# Side-chain edits at the interface of a minibinder and an mRNA interferase

## The starting design

The starting design was a 64-residue minibinder that lay with two helices against its target, an mRNA interferase from Hyphomicrobiales. All structures and binding effects described here were computed with a model, not measured.

Target sequence: MTTTTPAEKRFEPGEVYWVDLDPVVGSEQGGRRPVLILSDESLHRISGRILVCPITSNRQFWPTKVIIPPGCVVSGALLTDQARMLDRARARRYIGRLPDDLTVRVKHRIAAYMGIAPTLEPEAP

Starting binder sequence: MDWTLKEEDEVIERVLRALAAIFKRGEGYVTPNAEPVIKGLRELYEISEKKLAKVRKRMREEAQ

Computed backbone of the complex, before any changes:
Amino acid sequence: MTTTTPAEKRFEPGEVYWVDLDPVVGSEQGGRRPVLILSDESLHRISGRILVCPITSNRQFWPTKVIIPPGCVVSGALLTDQARMLDRARARRYIGRLPDDLTVRVKHRIAAYMGIAPTLEPEAP
Amino acid sequence: MDWTLKEEDEVIERVLRALAAIFKRGEGYVTPNAEPVIKGLRELYEISEKKLAKVRKRMREEAQ
């Protein structure tokens, strides 16, 4: 009979967590924000970190936002220009999962910001 | 889920190879929108390199 400690959490791409962010400089509150997990277990096992995309409740258009469609576990927009690595211990509470195609869209946007060309250019001979 | 040293080596190698490909593809331009993620990936690369070196040292020691 194996004894299992439930303390170890595996993070998967597409999951949404409440995380504690460091207090910000200036007038913004430190605090909690939902984030979309972009990394897989291998990355966090090696590094103890997760790659995340923060979610804001502000749906006002901005070129780097990806709007979360209605009916998802959270509402708002994904801040693709604020993706970052966090210590996995900052993830406090699982909220749910976003559609896989939304996670792919977010990854494509971040890849484009990094100069990786995921978009196929139409140069068929 | 316990990785053997060989399995750990293989996983870390895959991560390093993927990161190297990302850095090579973006070597021309990285927009300011990518700055936080690129910083994190560089740190991940350093962590992964150090871990791989330790794993390979252990593998050599166990093969003696």
């Amino acid at each position: 009979m194996t004894t299992t400690t439930p303390a170890e959490k595996r993070f998967e791409p597409g999951e949404v967590y409440w995380v504690d962010l460091d207090p910000v400089v200036g007038s913004e509150q430190g605090g909690r924000r939902p984030v979309l997990i972009l990394s897989d277990e291998s990355l966090h096992r090696i590094s103890g970190r997760i790659l995340v995309c923060p979610i804001t409740s502000n749906r006002q258009f901005w070129p780097t936002k990806v709007i979360i469609p209605p009916g998802c576990v959270v509402s708002g927009a994904l801040l693709t220009d604020q993706a970052r690595m966090l210590d996995r211990a900052r993830a406090r509470r699982y909220i749910g999962r976003l559609p896989d195609d939304l996670t792919v869209r977010v990854k494509h946007r971040i890849a484009a910001y990094m100069g990786i060309a995921p978009t196929l250019e139409p140069e068929a001979p | 889920m316990d990785w053997t040293l060989k399995e750990e080596d293989e996983v870390i190698e895959r991560v390093l190879r993927a990161l190297a490909a990302i850095f090579k593809r973006g070597e021309g331009y990285v927009t300011p929108n990518a700055e936080p993620v690129i910083k994190g990936l560089r740190e991940l690369y350093e962590i992964s390199e150090k871990k791989l070196a330790k794993v390979r040292k252990r593998m050599r020691e166990e093969a003696q």

At one end of the site, binder Trp3, Ile12, Val15, Leu44, Ile47 and Lys51 gathered around the target's helical stretch from Ser42 to Ser47. At the other, binder Ile22, Ala34, Val37, Ile38 and Leu41 surrounded target Met114. Main-chain hydrogen bonds joined binder Thr31 to target Tyr113 and binder Val37 to target Ala83, and binder Glu43 formed a salt bridge with target Arg49. Each variant was built from the current lead, initially this design, and compared with it.

## The binder's N-terminus, connecting loop and helix 2

M1H+L41F was disfavored by the calculation. Binder Met1 had made a backbone hydrogen bond to target Arg45, and Leu41, in helix 2, had rested against target Met114. The variant could not be placed reliably, so no new contacts were available to explain the result.

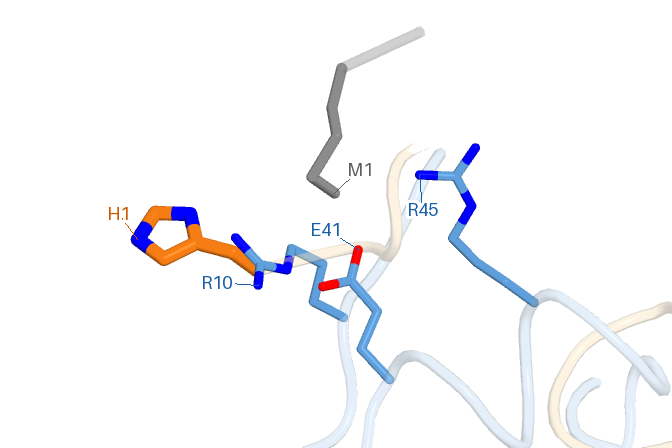
M1H laid onto the earlier design's pose near target Arg10, Glu41 and Arg45, with the old side chain gray, the new one orange and target residues blue. Here and below, any dashes link polar atoms that lie close in one sampled model; only those that persist from model to model count as bonds in the text.

With M1Q+T31P, the modelled interface deteriorated. Binder Thr31, in the loop between the helices, had been hydrogen-bonded to the backbone of target Tyr113. Proline has neither a hydroxyl nor an amide hydrogen, which may have mattered in this background, although the pose was uncertain and the N-terminus had also changed.

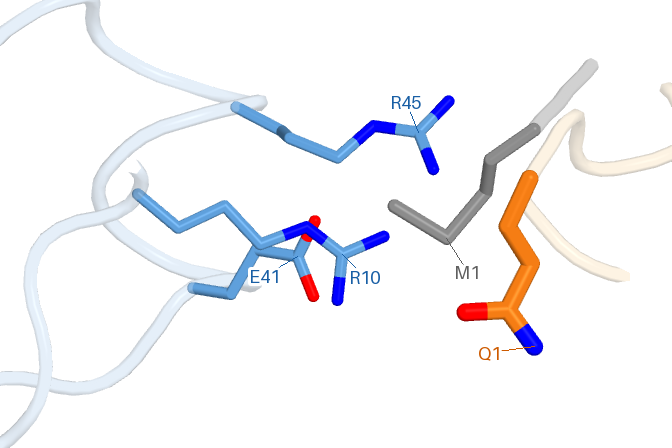
M1Q with target Arg10, Glu41 and Arg45.

Y29K+P36A was less likely to bind, by the model. The binder's loop residue Tyr29 had only grazed target Gly115, and Pro36 in helix 2 had lightly met target Asp81, Ala83 and Arg84. Such marginal contacts did not explain why the variant lacked a clear pose.

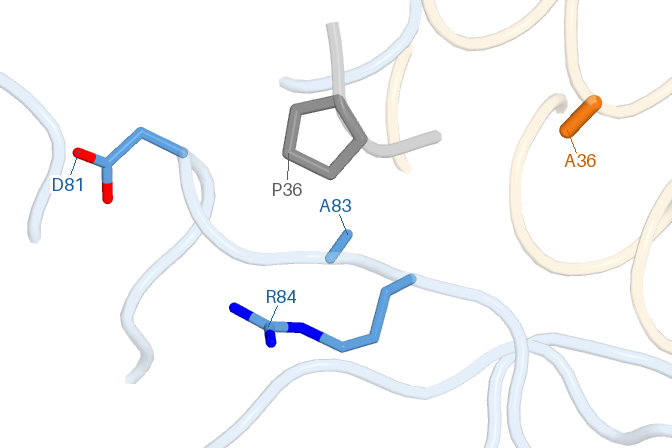
P36A superposed on the earlier design's pose, beside target Asp81, Ala83 and Arg84.

T31P+V37L weakened the modelled interaction. Besides its main-chain bond, binder Val37 had fitted among target Ala83, Ile110 and Met114. The longer leucine may have crowded this spot, but no dependable pose emerged, and its effect could not be separated from that of the proline.

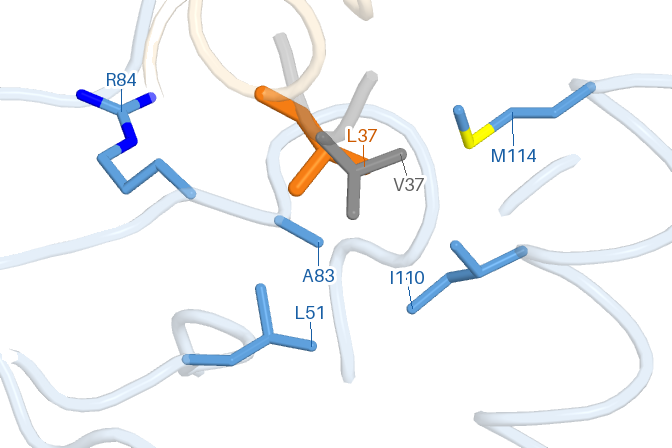
V37L among target Leu51, Ala83, Ile110 and Met114.

The calculation disfavored N33P+K51R. Near opposite ends of helix 2, binder Asn33 had contacted target Asp81 and Tyr113, and Lys51 had leaned on target Ile46. Either a constrained backbone or a bulkier charged group could have disturbed the helix's seating, which was left unresolved. The starting design remained the current lead.

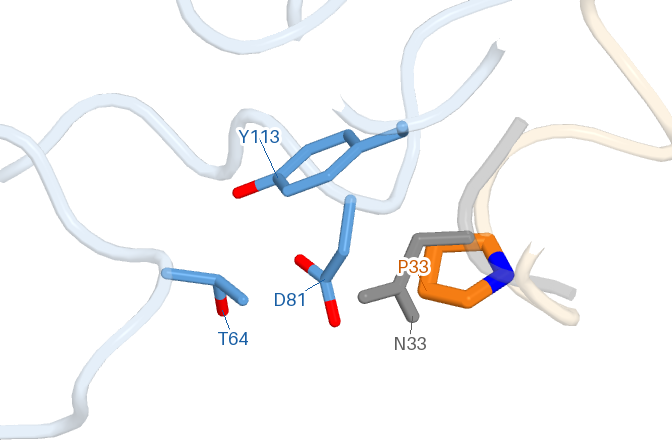
N33P with target Thr64, Asp81 and Tyr113.

## The target's methionines and the helix around Arg45

With L41F+S48L, the modelled interface improved, and both edits were carried forward. Binder Phe41 reached target Met85 as well as Met114, while Leu48 packed against target Ile46, which serine had hardly reached. Aromatic rings pair well with methionine, and leucine offers isoleucine a nonpolar surface, so either edit could have helped. Target Ile46 also gained packing from binder Val11 and a hydrogen bond to its backbone from Lys51. Binder Thr31 lost its main-chain bond to target Tyr113, and binder Ile47 left target Ser47.

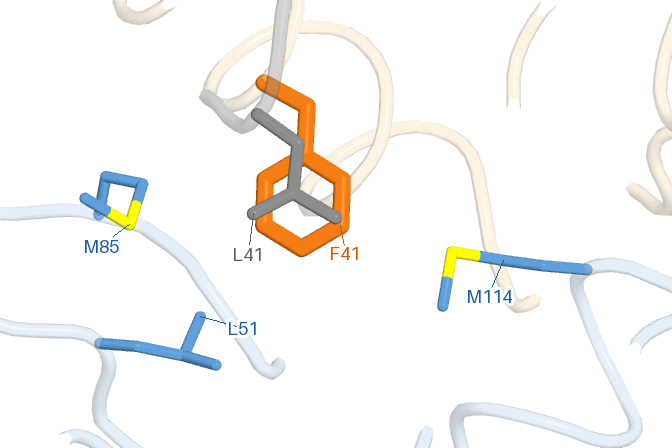
L41F with target Leu51, Met85 and Met114.

W3L+F41L made the modelled interaction weaker. In the binder's N-terminal loop, Trp3 had spanned target Ser42, Arg45 and Ile46, whereas leucine met only Arg45. The restored Leu41 merely brushed the target methionines, and binder Val37 stopped packing against target Ala83. Reduced coverage at both edited sites was a plausible cause.

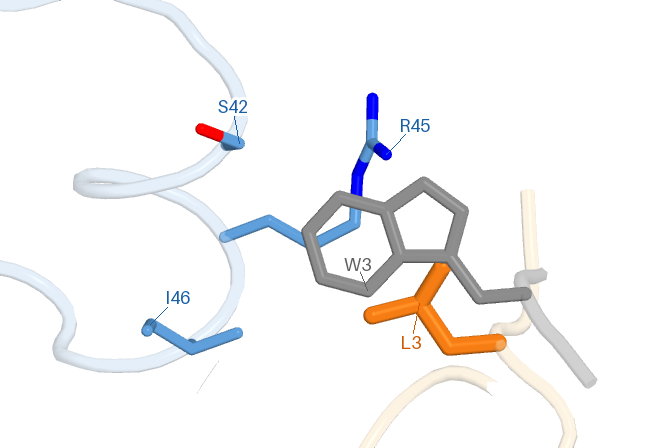
W3L beside target Ser42, Arg45 and Ile46.

D2E+W3L was disfavored by the calculation. Binder Asp2 had formed a salt bridge with target Arg45, but the longer glutamate held no stable contact despite its identical charge, and Leu3 again met only Arg45. The return of binder Thr31's main-chain bond and added packing by Leu44 and Leu48 did not compensate. Both W3L variants pointed to a role for the broad indole ring, without isolating it.

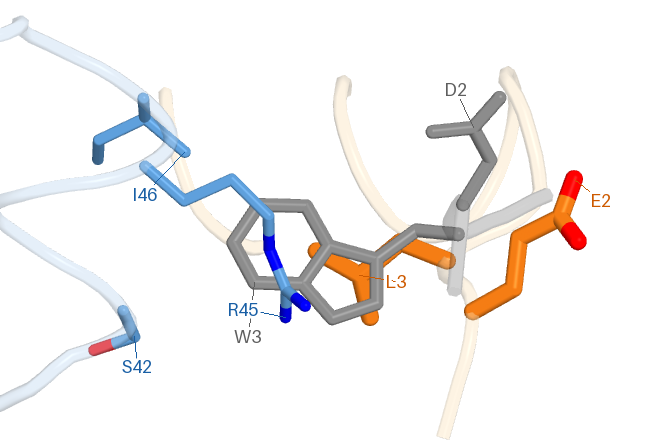
D2E+W3L with target Ser42, Arg45 and Ile46.

## The surface around target Tyr113 and Met114

M1H+G26V was more likely to bind, by the model, and became the current lead. Binder His1 kept the backbone hydrogen bond to target Arg45, which requires no particular side chain. Val26, in helix 1, packed against target Met114 where glycine had offered little surface, while binder Ala34 lost its contact with that methionine. The added nonpolar bulk may have helped. M1H and L41F, disfavored as a pair in the starting design, now coexisted in the lead, suggesting that their effects depended on the surrounding sequence.

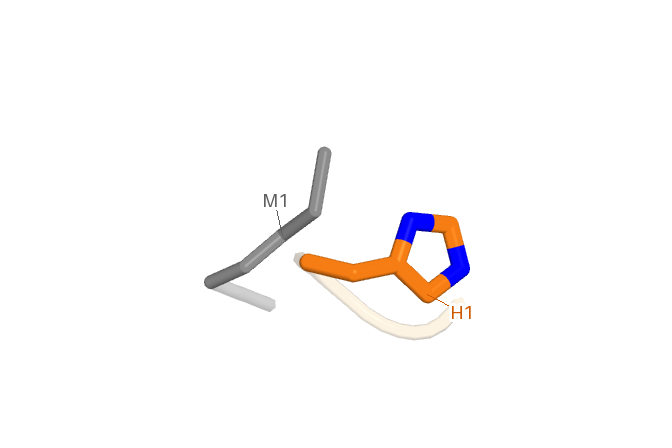
M1H, with no target residue near enough to be drawn.

T31P+E43Q strengthened the modelled interaction, and both edits were retained. Binder Pro31 gave up the remaining hydrogen bond to target Tyr113, and Val26 no longer packed against target Met114. In helix 2, Gln43 only skimmed target Arg49, as Glu43 had by this stage. These contacts did not explain the gain. Proline, present in two disfavored variants earlier, may have cost less once the main-chain bond at position 31 was already absent, though its partner edit also differed.

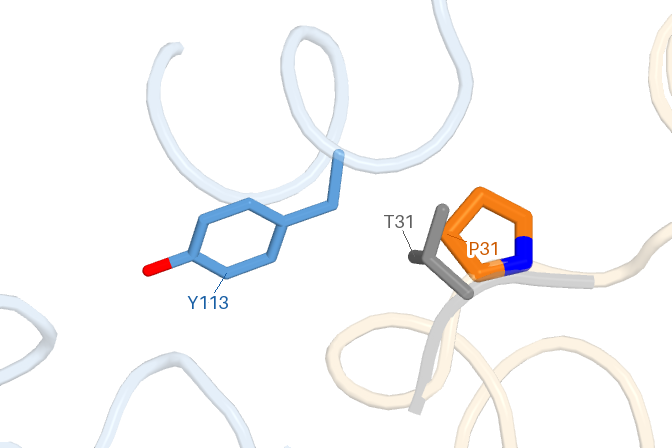
T31P next to target Tyr113.

With N33R+I38W, the modelled interface deteriorated sharply. Both helix 2 positions kept their partners, binder Arg33 meeting target Asp81 and Tyr113, and Trp38 meeting target Met114. Binder Ala34 regained Met114, but Phe41 lost target Met85. The larger side chains may have shifted the helix, outweighing any attraction between arginine and aspartate.

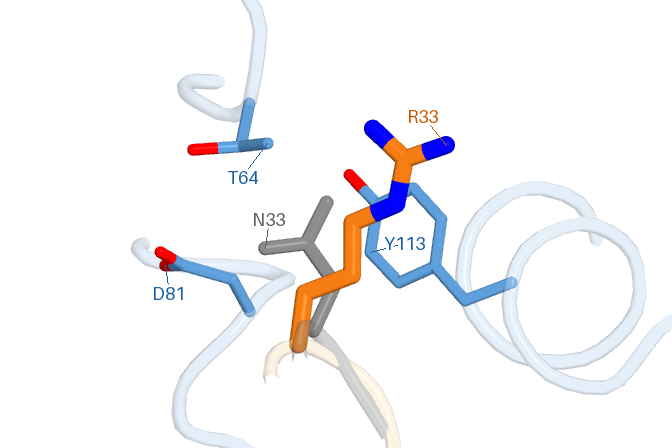
N33R with target Thr64, Asp81 and Tyr113.

## Helix 2 along the target strand from Ala83 to Met85

V37I+G40L was strongly disfavored by the calculation. Binder Val37 had been bonded backbone to backbone with target Ala83, and Gly40 had lain just within reach of target Met85. So close an approach probably left little room for added carbon atoms, although the model offered no trustworthy pose to confirm this.

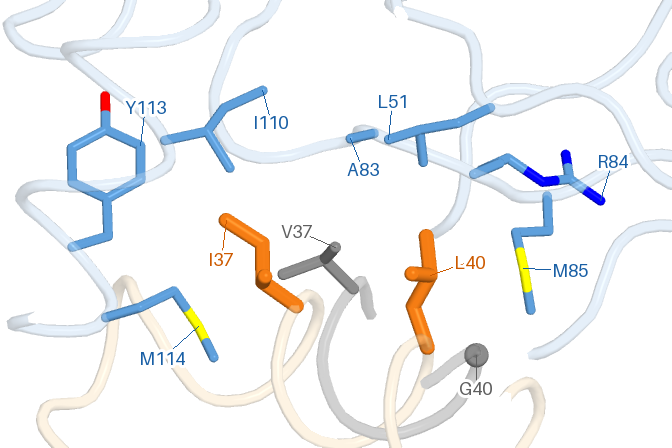
V37I+G40L amid target Ala83, Arg84, Met85, Ile110 and Met114.

V11S+L44Y was far less likely to bind, by the model. Binder Val11, in helix 1, had touched target Ile46, and Leu44 had sat against target Leu43 and Met85. Both edits brought hydroxyl groups into nonpolar contacts, and tyrosine added bulk, which may explain why the binder's position became uncertain.

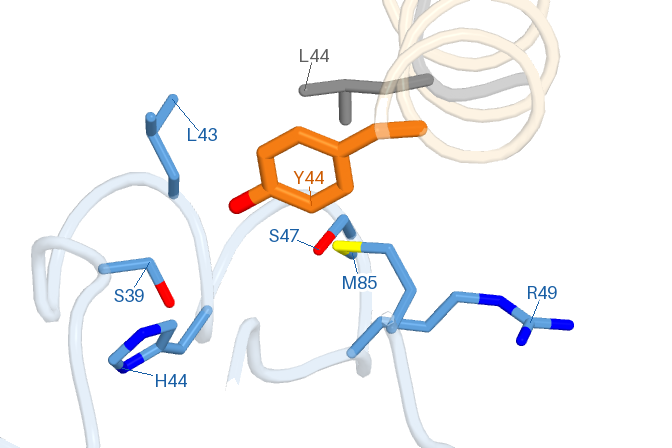
L44Y with target Leu43, Ser47, Arg49 and Met85.

For V11I+V37W, the modelled interaction became much weaker. No reliable arrangement was obtained. Isoleucine was a modest enlargement beside target Ile46, whereas tryptophan put a large ring system where the binder's backbone met target Ala83. Crowding at position 37 was the likelier explanation, consistent with the leucine and isoleucine variants there.

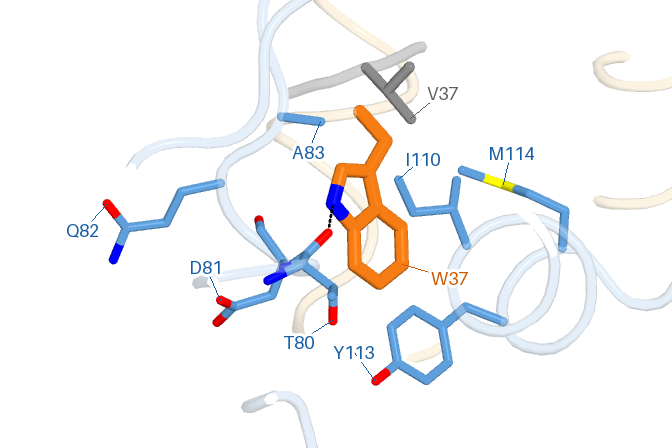
V37W among target Asp81, Ala83, Ile110, Tyr113 and Met114.

R25Q+F41D caused a large deterioration of the modelled interface. Binder Arg25, in helix 1, had lain against target Gly115 and hydrogen-bonded to its backbone, while Phe41 had bridged target Met85 and Met114. The variant had no well-defined pose. Burying a carboxylate between methionines would be expected to be costly, and the shorter glutamine may have missed the hydrogen bond.

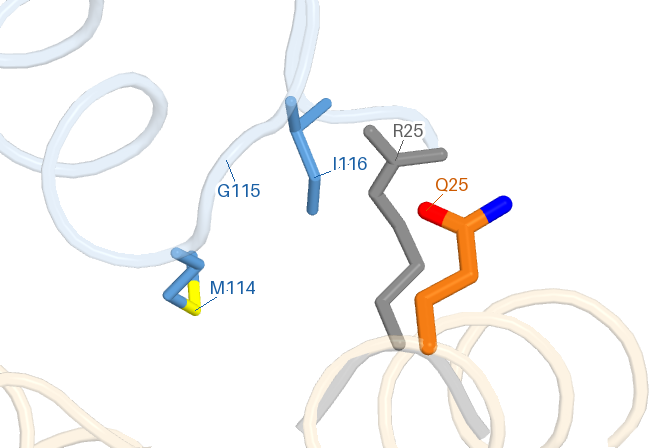
R25Q laid onto the earlier design's pose, near target Met114, Gly115 and Ile116.

The calculation disfavored R25I+F41I. Binder Ile25 still contacted target Gly115, but its side chain could donate no hydrogen bond, and Ile41 scarcely reached either target methionine. Binder Val37 gained packing against target Met114. The penalty was smaller than for R25Q+F41D, suggesting that nonpolar replacements were better tolerated, though they lacked the reach of arginine and phenylalanine.

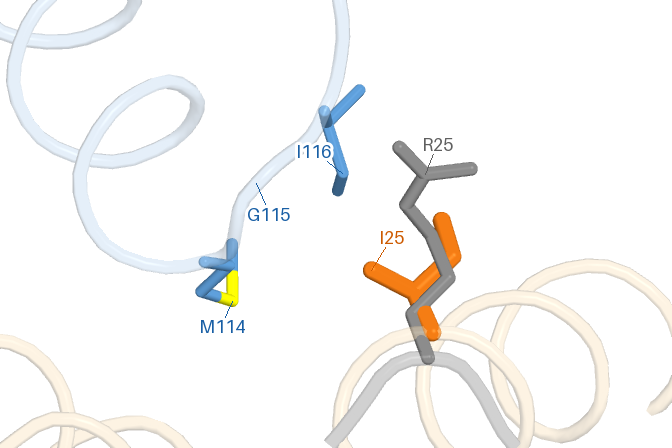
R25I with target Met114, Gly115 and Ile116.

## The target helix from Leu43 to Ser47

V11M+K51I made binding much less likely, by the model. Both binder positions had contacted target Ile46, with Lys51 also hydrogen-bonding to its backbone. An isoleucine side chain cannot supply that bond, and methionine may have been too long for the valine's place, but the pose was too uncertain to test either idea.

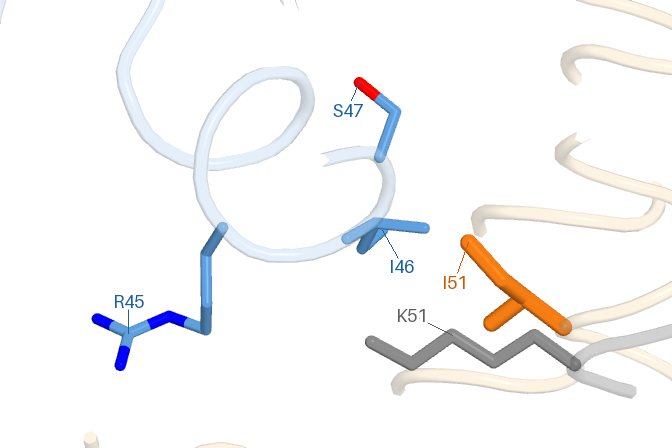
K51I beside target Arg45, Ile46 and Ser47.

With H1Y+L44W, the modelled interaction weakened greatly. The model could not settle on a placement. Binder position 1 had engaged target Arg45 through the backbone, so suspicion fell mainly on position 44, where tryptophan, like tyrosine, may have been too large for the space by target Leu43 and Met85.

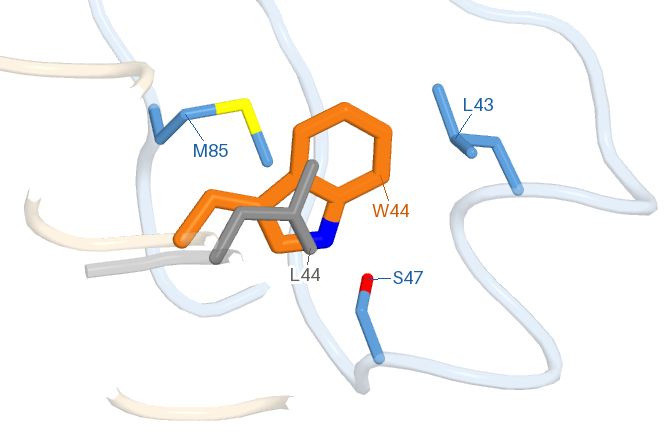
L44W with target Leu43, Ser47 and Met85.

L48Y+K51W was heavily disfavored by the calculation. Binder Leu48 had covered target Ile46 and Ser47, with Lys51 bonded to the Ile46 backbone one helical turn further on. Two bulky rings plausibly overfilled this edge and disrupted that bond, although no credible pose was available to show it.

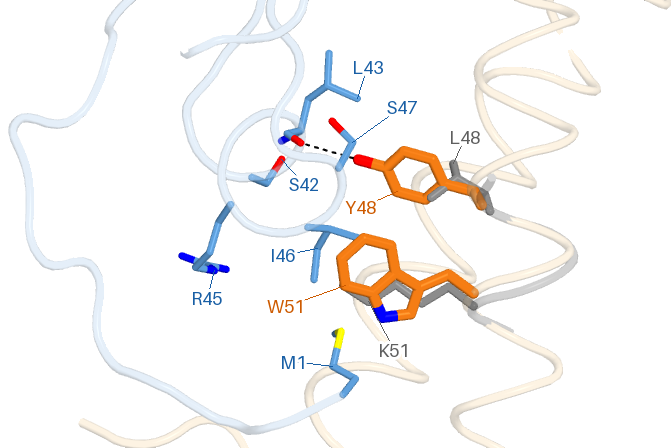
L48Y+K51W near target Ser42, Leu43, Arg45, Ile46 and Ser47.

## The interface as a whole

The best design of the series carried M1H+G26V+T31P+L41F+E43Q+S48L. The calculation strongly favored it over the starting design, and its interface was predicted with confidence.

Final binder sequence: HDWTLKEEDEVIERVLRALAAIFKRVEGYVPPNAEPVIKGFRQLYEILEKKLAKVRKRMREEAQ

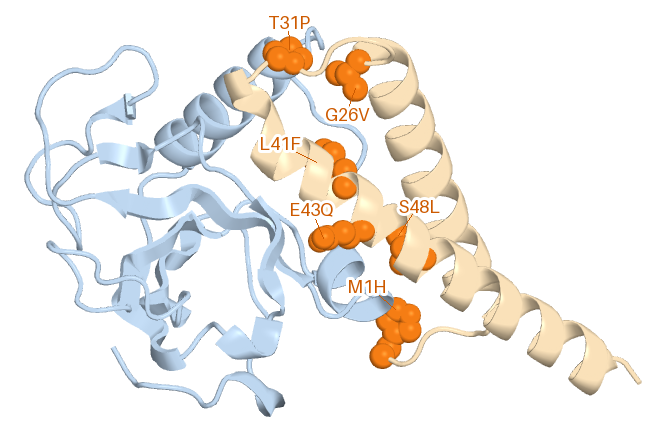
The whole final complex, with the target pale blue, the binder pale orange and side chains that differ from the start as orange spheres.

Because edits came in pairs, preferences at single positions remained inferences. The predictions favored a binder that covered two nonpolar patches on the target. At target Met85 and Met114, this meant phenylalanine at binder position 41, flanked by the aliphatic Ile38 and Leu44. Around target Ile46, it meant a broad aromatic ring at binder position 3 and moderately sized aliphatic side chains at 11, 12, 15 and 48. At the edges, the favored designs used long hydrogen-bond donors, binder Arg25 and Lys51, to reach the target backbone at Gly115 and Ile46, and they retained Asp2 in the N-terminal loop.

The predictions also favored keeping binder Val37 and Gly40 small, where helix 2 approached the target strand and bonded to Ala83. They went against variants with larger residues at those positions, bulky aromatics at 38, 44, 48 or 51, leucine at 3, serine at 11, or a smaller or charged side chain in place of Phe41.